# Reading a nanobody interface on a UBN2 domain-containing protein

A leucine stands out among mostly polar neighbours at this largely helical site on a UBN2 domain-containing protein from fabids. The binder is a nanobody, and both chains are numbered sequentially, without an antibody numbering scheme. Every structure and outcome here is computed, with nothing measured in an assay.

Target sequence: MTIANNIKFTLLSTENQNAKDVLKLVEEKFHSANRALAGTLMAKLTTMKFDGSKSMQQYVLDMTNTTARLKSLGIIVDVSFLVQFIMNSLPTEYGAFHINYNVLKNKWNIDELSNKLIQEEEELKK

Starting nanobody: DVQLVESGGGLVQPGGSLRLSCAASESISSSNAMAWYRQGPGEQRELVAVIYSGSDPDYADSVKGRFTISRDNAKNMVYLLMSNLRPEDTAVYYCNRNQFAPWGQGTQVTVSS

The predicted pose of the binder on its target:
């Protein structure tokens, strides 16, 4: 077996193994990217703030789109956490709303919360 | 849970018009917002139009002047009149109340020559 034949075999084997190695590396980067993406999306959910630069409808949609992306990555965000993320994201102008929410022992489900937030947004615009 | 059923989609040429309907199983008169959304293949759901109980409707910039949202509380209906349709309006269209009612199957709008 000559040196040239060893180089040809190594290159052909390396090219086939390089294709397998590239595919495996791409797969591993895809999984690593998914973990990094999941971390970024969770950080977004926990740090989002409603500042009035977009409507409450758009703000809540951004949040639910984020949970949908997390769900596609296998992470389910329980609705009770969504309610807390929303409540914690409200600016000081919503202080009375926050107090009313806390005083009412019958906690709203997230649909009722969203409806009440839209109502409060309308009132605060006056 | 309110159920929302979308209809009125179809295949239309660029520049054409469609009217989408959203039938609600319960009264929508207490809903402070009803909205239309759309989702293209592999895309996130995007807000198209919102109709409020107490203020003027709001529209995505991409559809302003071309789309009109309306609601008929007596019939528990929400409508989206789409004019001057473009290929980029191709999507499945959904309506919802405050985003947290169960999503319907949507209605497909395809704008193609």
């Amino acid at each position: 077996m000559t040196i040239a034949n060893n180089i040809k075999f190594t290159l052909l084997s390396t090219e086939n193994q390089n294709a397998k190695d590239v595919l495996k590396l791409v797969e591993e980067k895809f999984h690593s990217a998914n973990r990094a993406l999941a971390g970024t999306l969770m950080a977004k959910l926990t740090t989002m703030k409603f500042d009035g630069s977009k409507s409450m409808q758009q703000y809540v949609l951004d949040m639910t789109n984020t949970t949908a992306r997390l769900k596609s990555l296998g992470i389910i965000v329980d609705v009770s956490f969504l309610v807390q993320f929303i409540m914690n994201s409200l600016p000081t102008e919503y202080g009375a709303f926050h107090i009313n929410y806390n005083v009412l022992k019958n906690k709203w489900n997230i649909d009722e919360l969203s409806n009440k937030l839209i109502q409060e947004e309308e009132e605060l615009k006056k | 849970d309110v159920q929302l059923v979308e209809s009125g989609g179809g295949l239309v040429q660029p520049g054409g018009s469609l009217r989408l309907s959203c039938a609600a199983s319960e009264s929508i008169s207490s809903s402070n917002a009803m909205a239309w959304y759309r989702q293209g293949p592999g895309e996130q759901r995007e807000l198209v139009a919102v109709i409020y109980s107490g203020s003027d409707p709001d529209y995505a910039d991409s559809v302003k002047g071309r789309f009109t949202i309306s609601r008929d509380n007596a019939k528990n209906m929400v409508y989206l009149l789409m004019s001057n349709l473009r290929p980029e309006d191709t999507a499945v269209y959904y309506c919802n109340r405050n985003q947290f009612a169960p999503w319907g199957q949507g209605t497909q709008v395809t704008v193609s020559s």

## CDR3 and the neighbouring loops

What does Q99I do in CDR3? The edit is expected to hurt badly. The binder's Gln99 hydrogen-bonds to the target's Thr64 and the backbone of Gln57 and Leu61, while resting against Val60 and Leu61. Isoleucine's side chain cannot hydrogen-bond, which may explain why no reliable pose emerges.

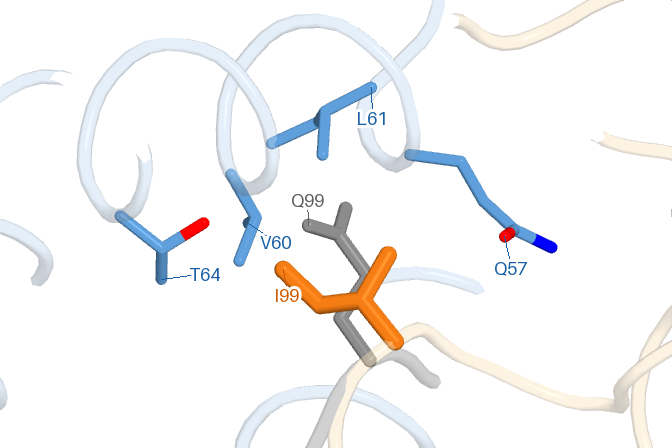
Q99I beside target Gln57, Val60, Leu61 and Thr64, with the old side chain gray, the new orange and target residues blue. Only one of the repeated predictions is pictured each time, with dashes for its possible hydrogen bonds; the text follows the consensus of the predictions, so the two can differ.

How does Q99S compare? This candidate is predicted to bind better and becomes the best design so far. Ser99 keeps the bond to Gln57 and the contacts with Val60 and Leu61, and its backbone bonds to Thr64. The binder's Phe100 leaves target Ser114 and reaches Leu82 and Ile86, so a smaller polar neighbour may let the ring settle against hydrophobic residues.

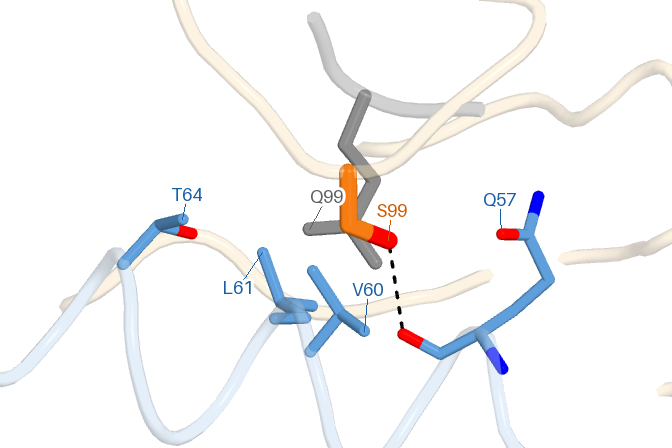
Q99S with target Gln57, Val60, Leu61 and Thr64.

What follows from S53P and S55G in CDR2, together with S99Q? The predicted effect is strongly negative. Binder position 53 has no stable contact before or after, and position 55 loses a faint touch on target Glu122. Gln99 bonds to Thr64 but not Gln57, while CDR1 loses hydrogen bonds to Asn115. No single edit can be blamed.

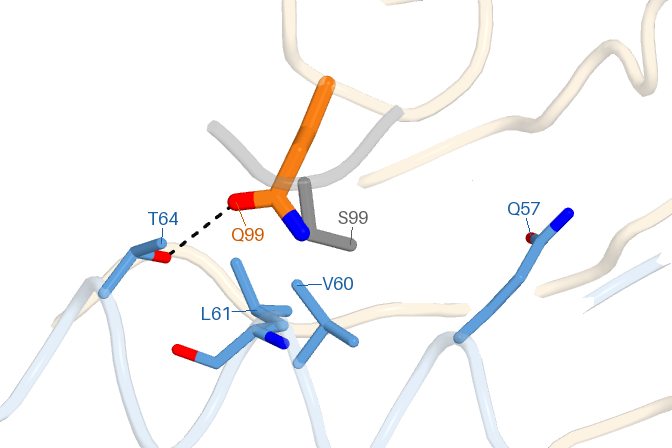
S99Q with target Gln57, Val60, Leu61 and Thr64.

What about N32I in CDR1? It is expected to help and is carried forward. The binder's Asn32 hydrogen-bonds to target Asn115 and lies against Ile118, whereas Ile32 only grazes Asn115 and Gln119. Elsewhere, binder Tyr52 and Ser53 engage Glu122, and Tyr37 bonds to Gln57. The gain may come from this rearrangement more than from isoleucine's own contacts.

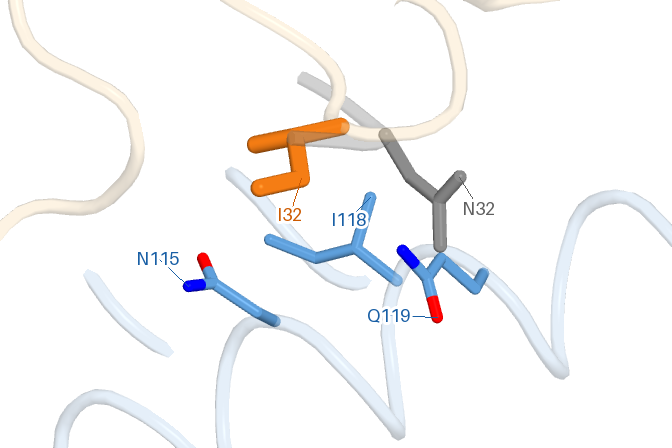
N32I with target Asn115, Ile118 and Gln119.

How do the CDR2 edits S53G and D58S fare with S99Q? The candidate is predicted to bind much worse. In the best design so far, Ser53 bonds to target Glu122, Asp58 brushes target Ser55, and Ser99 bonds to Thr64 and the backbone of Val60 and Leu61. The candidate has no dependable pose, and the edits' effects cannot be separated.

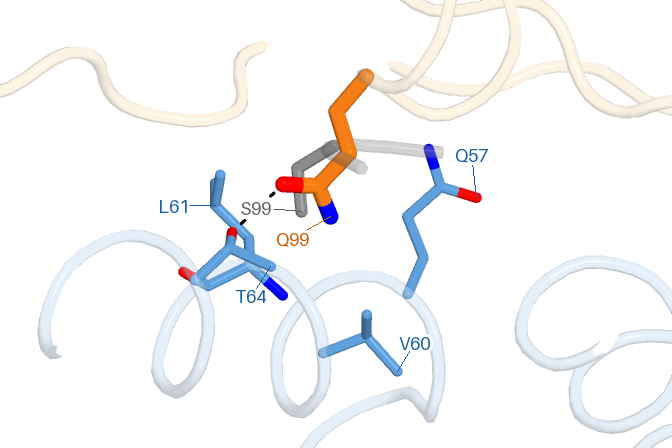
S99Q with target Gln57, Val60, Leu61 and Thr64.

What does S99I do in this setting? Its predicted effect is strongly negative. Ile99 sits against target Val60, Leu61 and Thr64 but makes none of serine's hydrogen bonds, and the binder's Phe100 loses contact with Met63. Hydrophobic contact alone seems insufficient here.

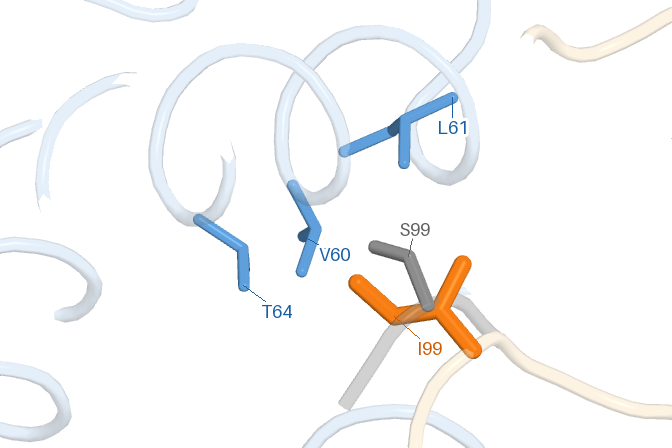
S99I with target Val60, Leu61 and Thr64.

What happens with Y52F in CDR2? It is expected to hurt considerably. The binder's Tyr52 leans on target Glu122, and the candidate cannot be placed with confidence. Only a hydroxyl is removed, and no hydrogen bond is seen for it, so the contacts do not explain the result.

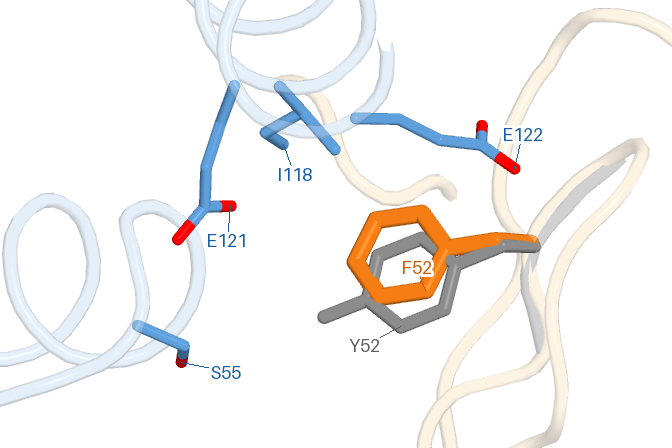
Y52F, overlaid on the earlier pose, with target Ser55, Ile118, Glu121 and Glu122.

## Around the target's Val60, Asp111 and Gln57

How does S99G perform in CDR3? The candidate is predicted to bind far worse and has no reliable pose. Glycine removes the side chain that lies against target Leu61 and bonds to Thr64, and it may loosen the loop. Small size alone apparently does not account for serine's advantage.

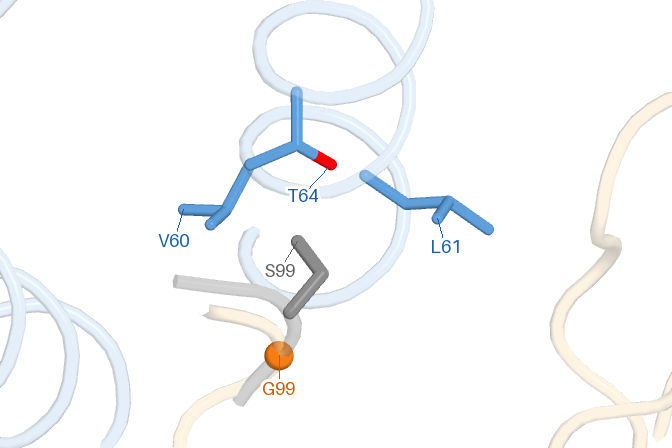
S99G, overlaid on the earlier pose, with target Val60, Leu61 and Thr64.

What is the effect of R97T, also in CDR3? The prediction is sharply negative. The binder's Arg97 forms a salt bridge with target Asp111, touches Asn115 and bonds to Gln57 through its backbone. Short, neutral threonine cannot supply that bridge, a plausible reason why the pose becomes uncertain.

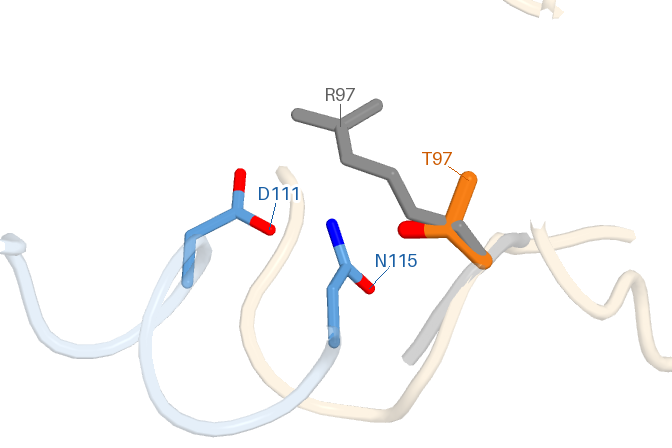
R97T, overlaid on the earlier pose, with target Asp111 and Asn115.

How does F100H change things in the same loop? It is expected to hurt greatly, and no trustworthy pose results. The binder's Phe100 nestles against target Val60, Met63, Thr64, Leu82 and Ile110. Histidine's smaller, more polar ring probably suits this mostly hydrophobic patch poorly.

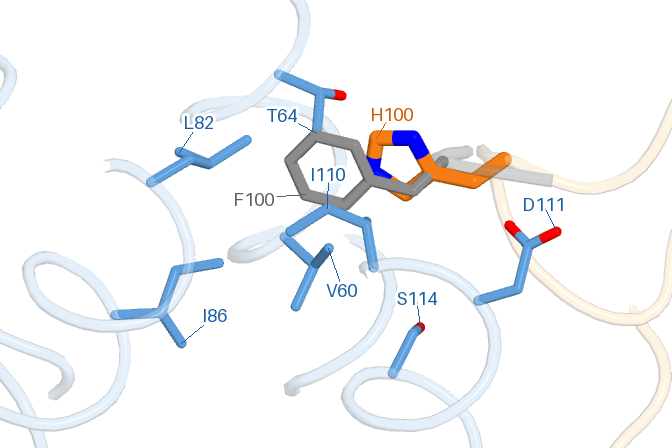
F100H with target Val60, Thr64, Leu82, Ile86, Ile110, Asp111 and Ser114.

And A101S, one position along? The candidate is predicted to bind much worse, with no dependable pose. The binder's Ala101 only skims target Asp111, so the contacts give no clear reason why adding a hydroxyl costs so much.

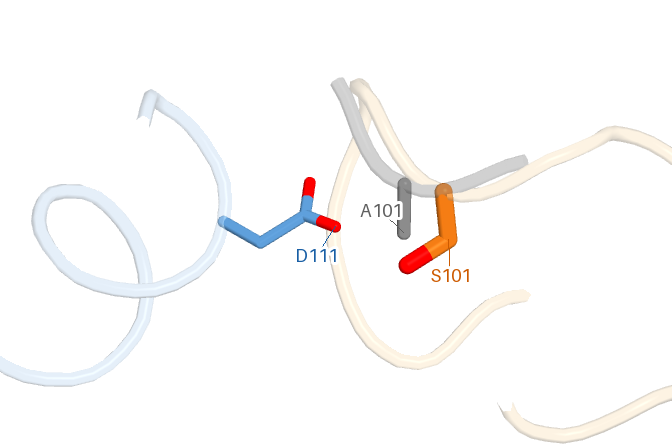
A101S with target Asp111.

What does V50I do in CDR2? The predicted effect is strongly negative, and placement is unreliable. The binder's Val50 rests on target Gln57, which binder Tyr37 and Arg97 also contact. An extra carbon may crowd this spot.

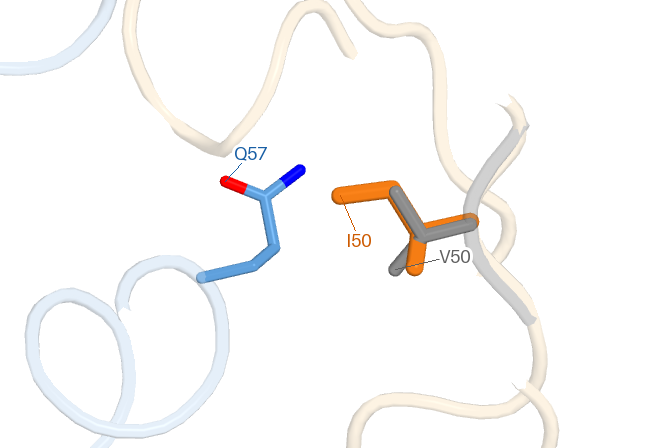
V50I, overlaid on the earlier pose, with target Gln57.

What comes of S31E in CDR1 with N98F and F100S in CDR3? Together they are expected to hurt severely, leaving no credible pose. The binder's Ser31 grazes target Gln119, while Asn98 bonds to Asp111 and Asn115. The edits add a charge, put a ring among polar partners and remove the ring from the hydrophobic patch. Any of these could contribute.

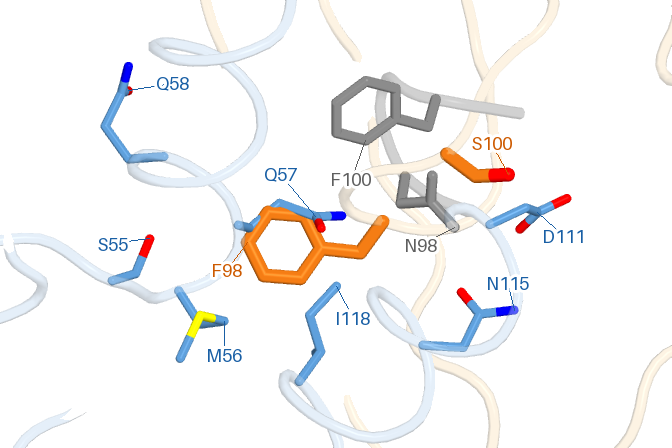
N98F and F100S, overlaid on the earlier pose, with target Ser55, Met56, Gln57, Gln58, Asp111, Asn115 and Ile118.

How does F100M fare alone? This candidate is predicted to bind far worse. Met100 holds no lasting target contact, whereas phenylalanine spans the patch around Val60, Leu82 and Ile110. Considered alongside histidine, this suggests that both a rigid ring and nonpolar character matter.

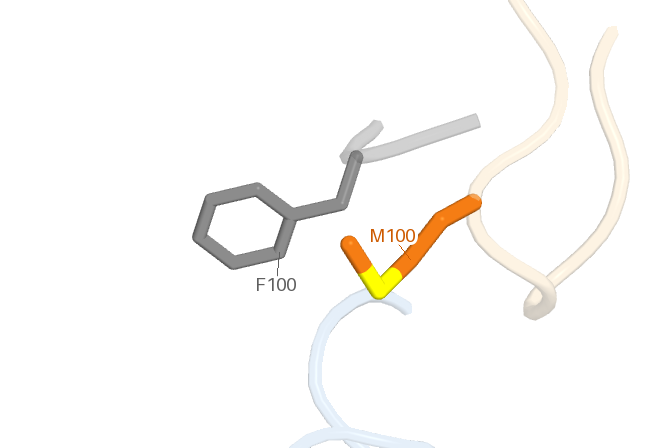
F100M, with the old binder overlaid on the new pose and no target residue near enough to draw.

## The helix bearing Asn115, Gln119 and Glu122

What do S31N and I32N in CDR1 do alongside S55G in CDR2? The predicted effect is positive, and all are carried forward. Binder positions 31 and 32 go from brushing target Gln119 to hydrogen-bonding with it, Asn31 through its backbone. Gly55 gives up serine's bonds to Glu122, although Ser53 and Gly54 bond to that residue. Polar pairing with Gln119 may help, but no edit is isolated. Position 32 is asparagine again, now with a different partner, so its value seems to depend on context.

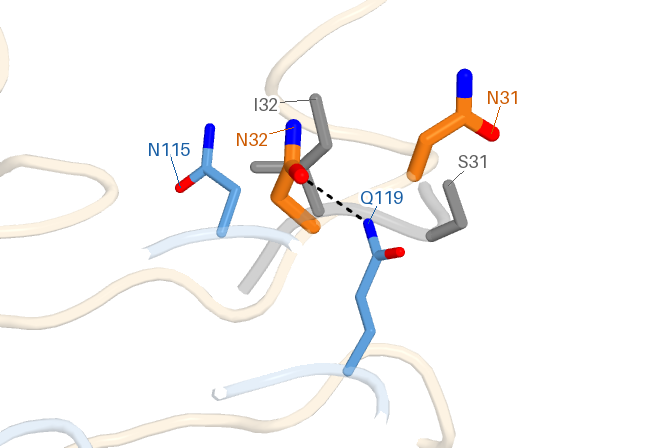
I32N and S31N with target Asn115 and Gln119.

What about Y52W and S53N in CDR2 with N98I in CDR3? The combination is expected to hurt badly and yields no reliable pose. The binder's Tyr52 lies against target Ile118 and Glu122, Ser53 bonds to Glu122, and Asn98 bonds to Asp111 and Asn115. Added bulk in CDR2 or lost polarity in CDR3 could be responsible.

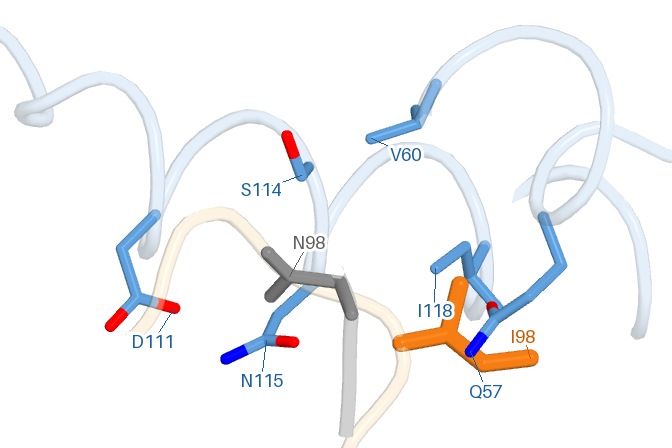
N98I, overlaid on the earlier pose, with target Gln57, Val60, Asp111, Ser114, Asn115 and Ile118.

## What this target wants

The best design overall differs from the start by S31N, S55G and Q99S. It is predicted to bind far better, with a confidently modelled interface.

Final nanobody: DVQLVESGGGLVQPGGSLRLSCAASESISSNNAMAWYRQGPGEQRELVAVIYSGGDPDYADSVKGRFTISRDNAKNMVYLLMSNLRPEDTAVYYCNRNSFAPWGQGTQVTVSS

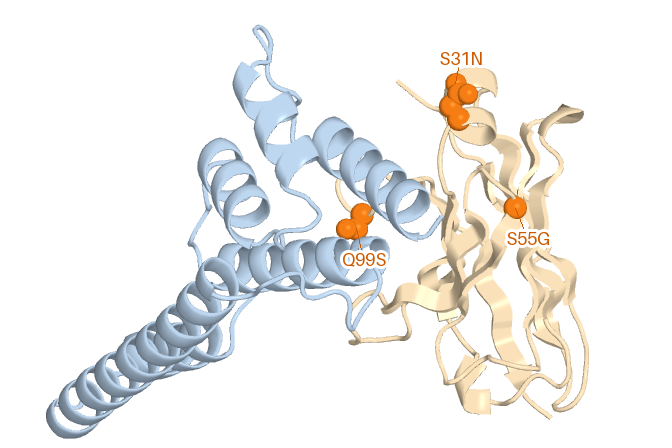
The final complex, with the target pale blue, the binder pale orange and side chains that differ from the start as orange spheres.

The predictions favor a CDR3 with Arg97 paired to target Asp111, a small polar Ser99 bonding to Thr64, and Phe100 on the hydrophobic patch. Asn98 supplies bonds to Asp111 and Asn115, though it is never changed alone.

Around this core, the favored design places polar CDR1 residues at target Gln119, Tyr52 and Ser53 at Glu122, and a compact Val50 at Gln57. Its unedited framework residues Tyr37, Gln44, Arg45 and Leu47 cover the target's Gln57, Gln58, Leu61 and Asn65.

The predictions argue against isoleucine or glycine at binder position 99, threonine at 97, and histidine or methionine at 100. Even the conservative edits Y52F, V50I and A101S carry large predicted costs.